Designing an antibody Fv against FMN reductase

An arginine in a loop near the N terminus of FMN reductase from Nocardioidaceae stands out in this binding site, since both chains of the starting antibody Fv meet it. Nearby lie two target aspartates and a largely hydrophobic strand. Every structure and binding effect described here is predicted by computation rather than measured.

Target sequence: MSGTRRVAVVVGNPKPESRTLAAATYVARELTGQDPDLVVDLAVLGTALLDWTDPTVAGLVEEVGDADLVVVASPTYKATYTGLLKLFLDRFATDGLSGVAVPLMLGAGSAHALAPELTLRPVLTEIGAIVVTPGLYVLDAAHDDPTAYVAWLDRVRPAVRHLHPTGANA

Starting Fv: VH: EVQLVESGGGLIQPGGSLRLSCAASGLIFGFYAFSWVRQAPGKGLEWVSVIFNTGNTNYADSVKGRFTISRDNSKNTLYLQMNSLRAEDTAVYYCARGLRSLDSWGQGTLVTVSS VL: DIQMTQSPSSLSASVGDRVTITCQASQDISDFLNWYQQKPGKAPKLLIYDASTLETGVPSRFSGSGSGTDFTFTISSLQPEDIATYYCQQHYSGLLTFGQGTRLEIK

In silico complex, binder last:
């Protein structure tokens, strides 16, 4: 098992402890070999996400921004990620994510399979991340089936292992 | 503003059991992994165990089968159940937030295993 | 297990001196190495993670470098409050190991 850096998961599902969180945690573990250090389940934050002076949310933005890898996950609502996730993402400066981001979305059918790539990846790129492409789309019904992830993981895992923000020469 | 406070240390005979607690405040406890780290008197640091927010755990080989890490997210509390204690387990036990980096630490609680 | 060896075990220096501590891993750990400061009677404090990144609030006189097996921790100008034991720690394998520590004293 290779070494891992600080790993975070951010979940924009309006219900806590969602299928989306389980999928994001699974992806983080499969890419890094260990469970994430930090899991931000945005539903738990409630109305604190509306308060731009809330120190807990500000601290989480900073901690997620410092992660070497972050899985950013949402159910697919109206062909895109949730407004709840956007409330959190809006708190980041242009260079606010310093590492690798993995866009993940869950949806009911194949009509929105490009939603992670076309809607979520651009936001993550805007706030500074090196973003895994293609973004991962998983059917809700298959969220707990490892075979739904195999092709994407096989494609992405070698690339993620080589994407290291190197502090040794900075 | 993160605070971690250990308790439950004391003097115990070899073969005995003891449960340590770590009360956390200033954070959303359920979001984080937590570790136990120990330090024998006059010695260096030794990582003991981690529990993730998922409930998954890992242990140093020196304590596997004897120690159990657990958490109660509703009480913002981390635990370490220590069974079959040995003289070599004598140490200050720290709780710390994280695994890959331990960015917040408690003050420690002393466990002395002596006959 | 990945063994971490620090040098020196102890060190005396004067205020204003450049201080260097090294850490050697028993195998290649890339840059998955942290540095901690432990003042007498206190818990450890994270100073540097992933070889060279300063934790928030850590003074810029502290720095780290290296990758693979050989790592260096430097205090550019020693201050009186820097009296402590310093530890390196690897997190490459999912099991953490610490170096044995380097005790730093002021002459």
């Amino acid at each position: 098992m290779s070494g891992t850096r600080r790993v975070a998961v951010v979940v924009g599902n309006p219900k806590p402890e969602s299928r989306t969180l389980a999928a994001a945690t699974y992806v983080a573990r499969e890419l890094t070999g260990q469970d994430p250090d930090l899991v931000v389940d945005l539903a738990v934050l409630g109305t604190a996400l509306l308060d731009w002076t809330d120190p807990t949310v500000a601290g989480l933005v900073e901690e997620v921004g410092d992660a070497d890898l972050v899985v950013v996950a949402s159910p697919t609502y109206k062909a895109t990620y949730t407004g709840l996730l956007k409330l959190f993402l809006d708190r980041f400066a242009t260079d606010g994510l310093s590492g690798v981001a993995v866009p993940l979305m869950l949806g009911a059918g194949s009509a929105h399979a490009l939603a992670p790539e076309l809607t979520l990846r651009p936001v993550l790129t805007e706030i500074g991340a090196i973003v895994v492409t293609p973004g991962l789309y998983v059917l809700d019904a298959a969220h707990d089936d490892p075979t739904a992830y195999v092709a994407w993981l096989d494609r992405v895992r070698p690339a993620v292992r080589h994407l290291h923000p190197t502090g040794a020469n900075a | 503003e993160v605070q971690l406070v250990e308790s439950g240390g004391g003097l115990i005979q070899p073969g005995g059991s003891l449960r340590l607690s770590c009360a956390a405040s200033g954070l959303i406890f359920g979001f984080y992994a937590f570790s136990w780290v120990r330090q024998a008197p006059g010695k260096g640091l030794e990582w003991v165990s981690v529990i993730f927010n998922t409930g998954n755990t890992n242990y140093a080989d020196s304590v596997k089968g004897r120690f159990t890490i657990s958490r109660d997210n509703s009480k913002n509390t981390l635990y370490l159940q220590m069974n079959s204690l040995r003289a070599e387990d004598t140490a200050v036990y720290y709780c710390a937030r994280g695994l890959r980096s331990l960015d917040s630490w408690g003050q420690g609680t002393l466990v002395t295993v002596s006959s | 297990d990945i063994q971490m060896t620090q040098s020196p075990s102890s060190l005396s220096a004067s205020v204003g001196d450049r201080v260097t501590i090294t850490c050697q891993a028993s195998q290649d750990i890339s840059d998955f190495l942290n540095w901690y400061q432990q003042k007498p009677g206190k818990a450890p404090k994270l100073l540097i993670y992933d070889a060279s990144t300063l934790e928030t609030g850590v003074p810029s006189r502290f720095s780290g470098s290296g990758s693979g097996t050989d790592f260096t921790f430097t205090i550019s100008s020693l201050q009186p409050e820097d009296i402590a034991t310093y530890y390196c720690q690897q997190h490459y394998s999912g099991l953490l190991t610490f170096g044995q520590g380097t005790r730093l004293e002021i002459k």

Numbering is sequential along each chain, and binder residues are marked VH or VL. At the start, VL surrounds that arginine, target R5, while VH covers target D35, D37 and the strand around V39. Each mutant is made from, and compared with, the best design so far, called the template.

What happens with N to Y at position 53 of VH and G to Q at position 94 of VL? The pair is predicted to be strongly deleterious. In the template, VH N53 rests against target V39 and VL G94 grazes target Q34. The mutant has no reliable placement on the target. Either larger side chain might crowd the interface.

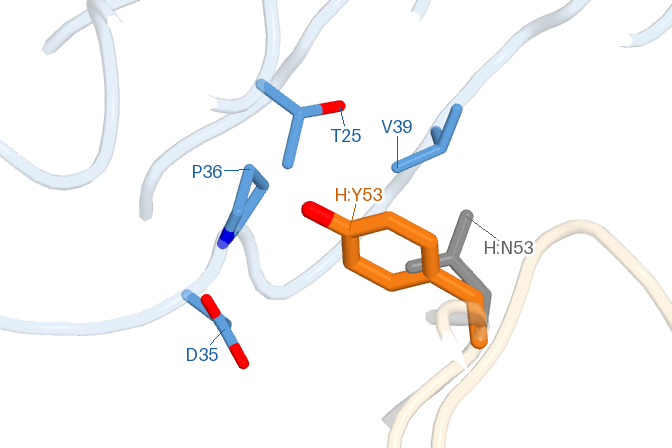
N to Y at VH position 53 near target T25, D35 and V39, with the old side chain gray, the new one orange and target residues blue. Dashes in these pictures mark polar contacts in a single prediction; some don't hold up in repeat predictions, and the text doesn't count them.

What about D to Y at position 103 of VH with H to N at position 91 of VL? These changes are predicted to be beneficial. VH D103, in CDR-H3, hardly reaches target R6, whereas the tyrosine lies against it and forms a hydrogen bond. VL N91 keeps only a trace of the histidine's contact with target R5. An aromatic ring with a hydroxyl suits arginine and may explain the gain, though neither change is tested alone. Both enter the template.

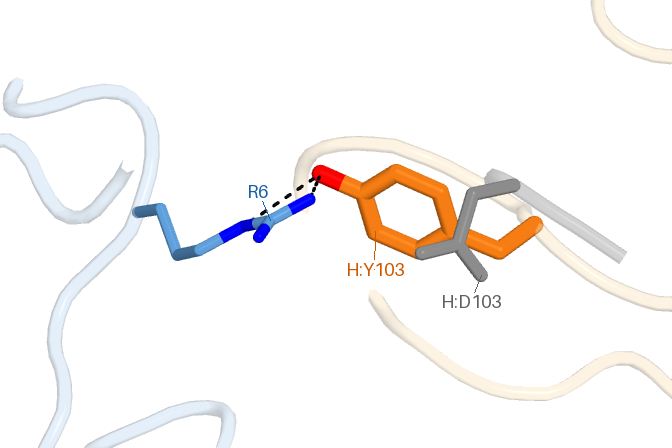
D to Y at VH position 103, with target R6.

How does the template take T to V at position 54 of VH and Y to E at position 92 of VL? The predicted effect is strongly deleterious. VH T54 touches target T25 and hydrogen-bonds to D35, while VL Y92 now lies against target G167 and A168, bonding to the latter's backbone. The mutant's binding geometry is uncertain. Valine lacks threonine's hydroxyl and glutamate lacks tyrosine's ring, so either loss could matter.

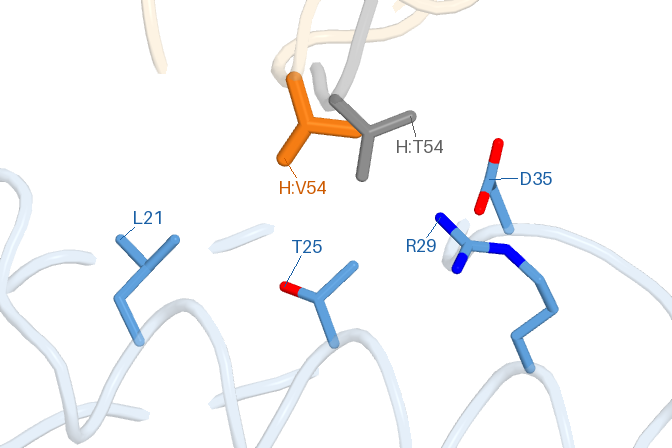
T to V at VH position 54, with target T25, R29 and D35.

What follows from R to N at position 97 of VH and Y to N at position 92 of VL? This mutant is predicted to be highly deleterious. VH R97 forms a salt bridge with target E63 that neutral asparagine cannot make, and the VL change removes the ring beside target G167 and A168. Both are plausible causes, but the mutant yields no dependable structure to check.

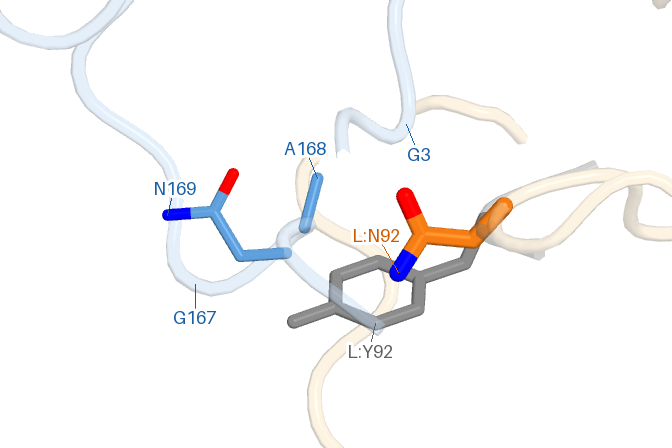
Y to N at VL position 92, overlaid on the template's pose near target G3, G167 and A168.

And F to L at position 31 of VH, together with G to Q at position 94 of VL? A strongly deleterious effect is predicted. VH F31, in CDR-H1, makes a backbone hydrogen bond with target V39 and nestles among V39, V40, D41, V44, L45 and L60. The mutant cannot be placed with confidence. Leucine may fill this mostly hydrophobic patch poorly, although VL Q94, replacing a glycine near target Q34, also appears in the first mutant and could contribute.

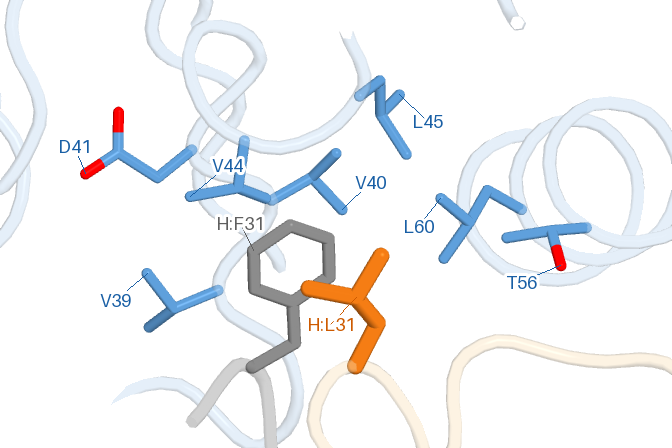
F to L at VH position 31, with target V39, V44, L45 and L60.

What do F to L at position 32 and S to D at position 93, both in VL, bring? They are predicted to be severely deleterious. VL L32 keeps the phenylalanine's contacts with target G3 and R5 but loses H164 and T166. VL D93 gives up the serine's faint contact with target Q34, and VH R100 leaves target V7. These modest losses do not readily explain so large an effect.

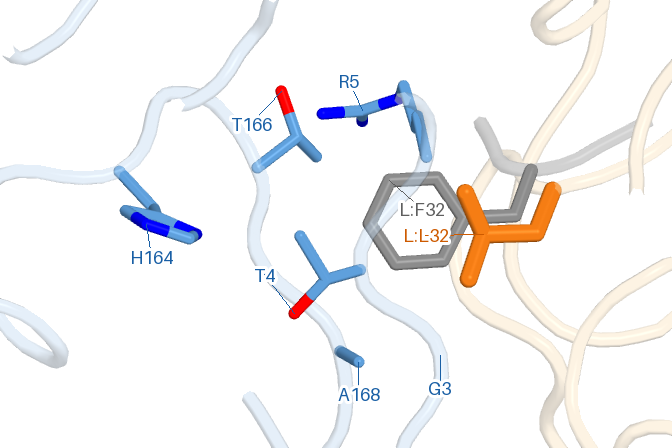
F to L at VL position 32, with target G3, R5, H164 and T166.

How do A to K at position 33 of VH and Y to H at position 92 of VL fare? The combination is predicted to be strongly deleterious. VH K33 gains a salt bridge with target D37 but loses the alanine's backbone hydrogen bond to it. The Fv shifts, VH R100 loses its own bridge to target D37, and VL H92 only brushes target G167 and A168. The long lysine may displace a better arrangement around the aspartate.

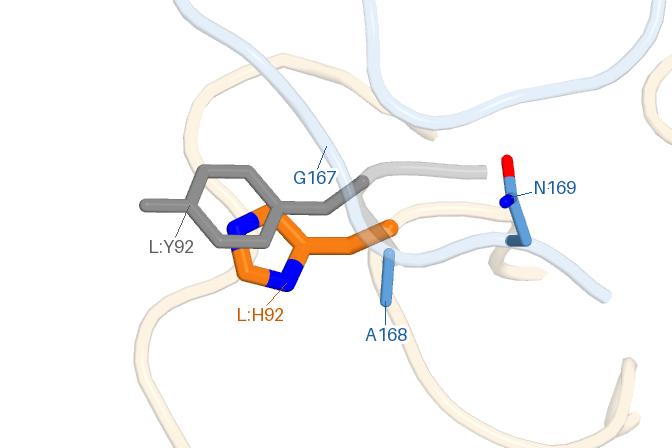
Y to H at VL position 92, with target G167, A168 and N169.

What if Y to H at position 92 of VL comes with D to N at position 31 of VL? The result is predicted to be neutral, and the template stays. VL N31 drops the aspartate's salt bridge to target R5, and VL H92 meets target T166 instead of G167 and A168. Since histidine is tolerated here, VH K33 is the likelier culprit in the previous mutant.

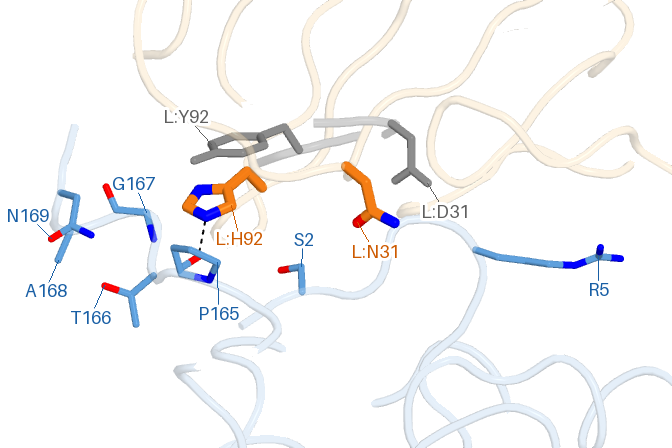
Y to H at VL position 92 and D to N at VL position 31, with target R5, T166, G167 and A168.

What comes of F to R at position 31 and N to T at position 53, both in VH? The prediction is strongly deleterious. Both original residues touch target V39, and no trustworthy arrangement emerges for the mutant. A charged arginine probably suits the hydrophobic surroundings of VH F31 badly, though the threonine's share is unknown.

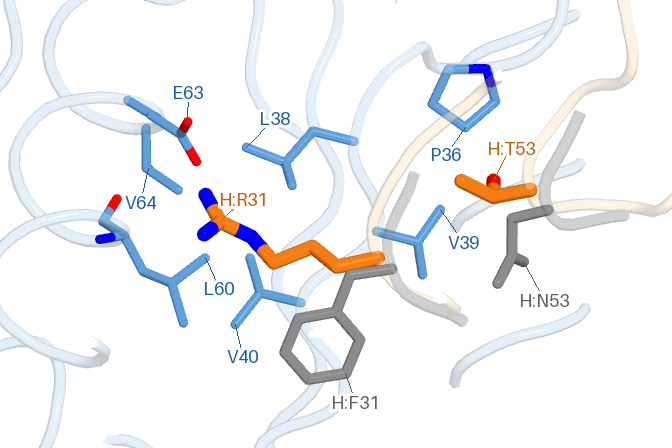
F to R at VH position 31 and N to T at VH position 53, overlaid on the template's pose near target V39, L60 and E63.

What about A to P at position 33 and N to Y at position 58, both in VH? This pair is predicted to be beneficial. VH P33 still sits against target D37, although proline has no amide hydrogen and the backbone bond disappears. VH N58 has no stable target contact, but the longer tyrosine hydrogen-bonds to target R29 and D35. VH R100 also gains a bond to the backbone of target R5. Added reach, a stiffer CDR-H1 or both may help, and both changes join the template.

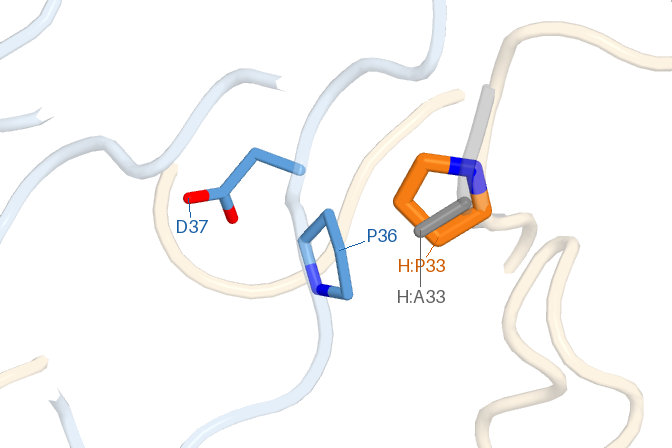
A to P at VH position 33, with target P36 and D37.

How does the template respond to I to L at position 28 and Y to R at position 32, both in VH? The changes are predicted to be highly deleterious. VH L28 settles against target T56, which the isoleucine only skims. VH R32 keeps the tyrosine's contact with target L38 and replaces its hydrogen bond to E63 with a salt bridge. However, the Fv moves, breaking the links from VH R97 to target E63, VH Y58 to target R29 and VH R100 to the target R5 backbone. The new arginine may compete with VH R97.

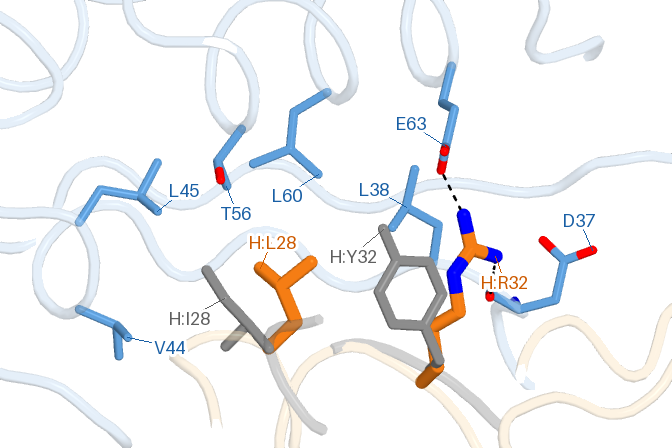
Y to R at VH position 32 and I to L at VH position 28, with target L38, T56 and E63.

What is the effect of Y to P at position 103 of VH and F to I at position 32 of VL? It is predicted to be neutral, so neither change is kept. VH P103 loses the hydrogen bond to target R6, and VL I32 touches target G3 and T4 rather than G3 and R5. VH Y58 loses both its hydrogen bonds, but VH L99 gains contacts with target T4 and D37, which may compensate.

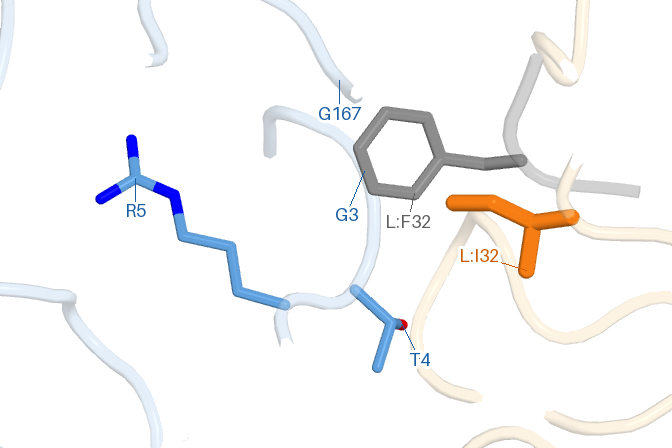
F to I at VL position 32, with target G3, T4 and R5.

And Y to I at position 103 of VH with D to L at position 50 of VL? This mutant is predicted to be deleterious. VH I103 loses the bond to target R6, while VL L50 stays against target R5 without the aspartate's salt bridge. Because the preceding mutant tolerates losing VH Y103, the missing VL charge seems the likelier cause.

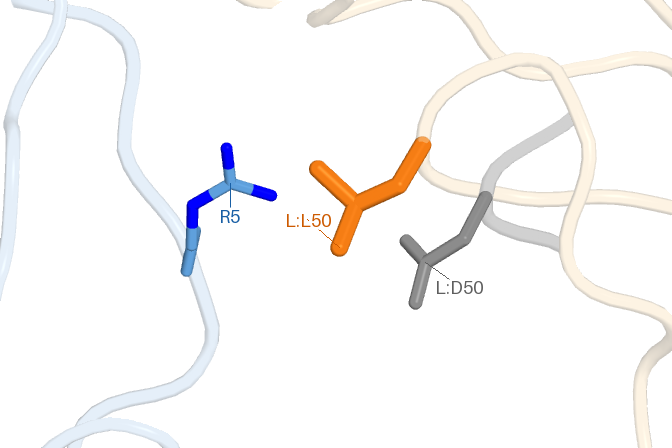
D to L at VL position 50, with target R5.

What happens with F to Y at position 52 and N to S at position 56, both in VH? A deleterious effect is predicted. VH Y52 touches target D35 as phenylalanine does, and the shorter VH S56 keeps the hydrogen bond to that aspartate but no longer lies against it. VH Y58 loses its hydrogen bonds and VL D31 its salt bridge. Neutral mutants show those two losses separately, so a looser overall fit around target D35 is only a tentative explanation.

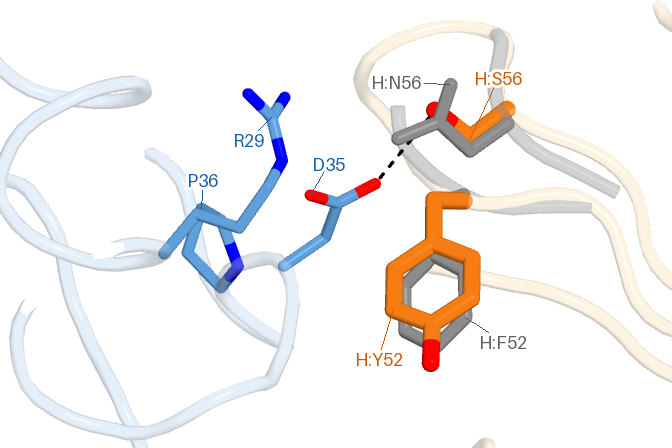
F to Y at VH position 52 and N to S at VH position 56, with target R29, D35 and P36.

The best design is the template carrying VH P33, Y58 and Y103 with VL N91. Together these changes are predicted to be strongly beneficial relative to the start, and the interface is modelled with confidence.

Final Fv: VH: EVQLVESGGGLIQPGGSLRLSCAASGLIFGFYPFSWVRQAPGKGLEWVSVIFNTGNTYYADSVKGRFTISRDNSKNTLYLQMNSLRAEDTAVYYCARGLRSLYSWGQGTLVTVSS VL: DIQMTQSPSSLSASVGDRVTITCQASQDISDFLNWYQQKPGKAPKLLIYDASTLETGVPSRFSGSGSGTDFTFTISSLQPEDIATYYCQQNYSGLLTFGQGTRLEIK

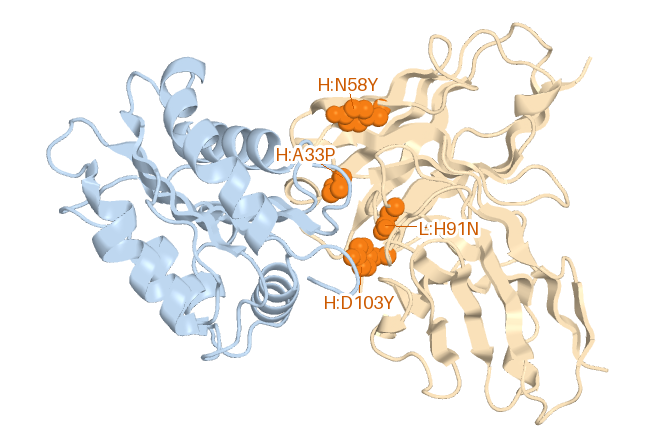
The whole final complex, with the target pale blue, the binder pale orange and side chains that differ from the start as orange spheres.

For this target, the predictions favor an aromatic VH F31 in the patch around target V39, V44 and L60, with VH Y32 and R97 sharing target E63. They favor hydrogen-bonding side chains at VH 54, 56 and 58 around target D35, and a compact residue at VH 33 that leaves VH R100 paired with target D37. Target R5 appears to prefer an acidic VL 50, while the charge at VL 31 and the bond from VH Y103 to target R6 look more dispensable. Because the changes come in pairs, these preferences remain inferences. They argue against replacing VH F31, enlarging VH 53 or VL 94, removing the polar partners of target D35 and E63, or adding positive charges at VH 32 and 33, where the target's acids already have partners.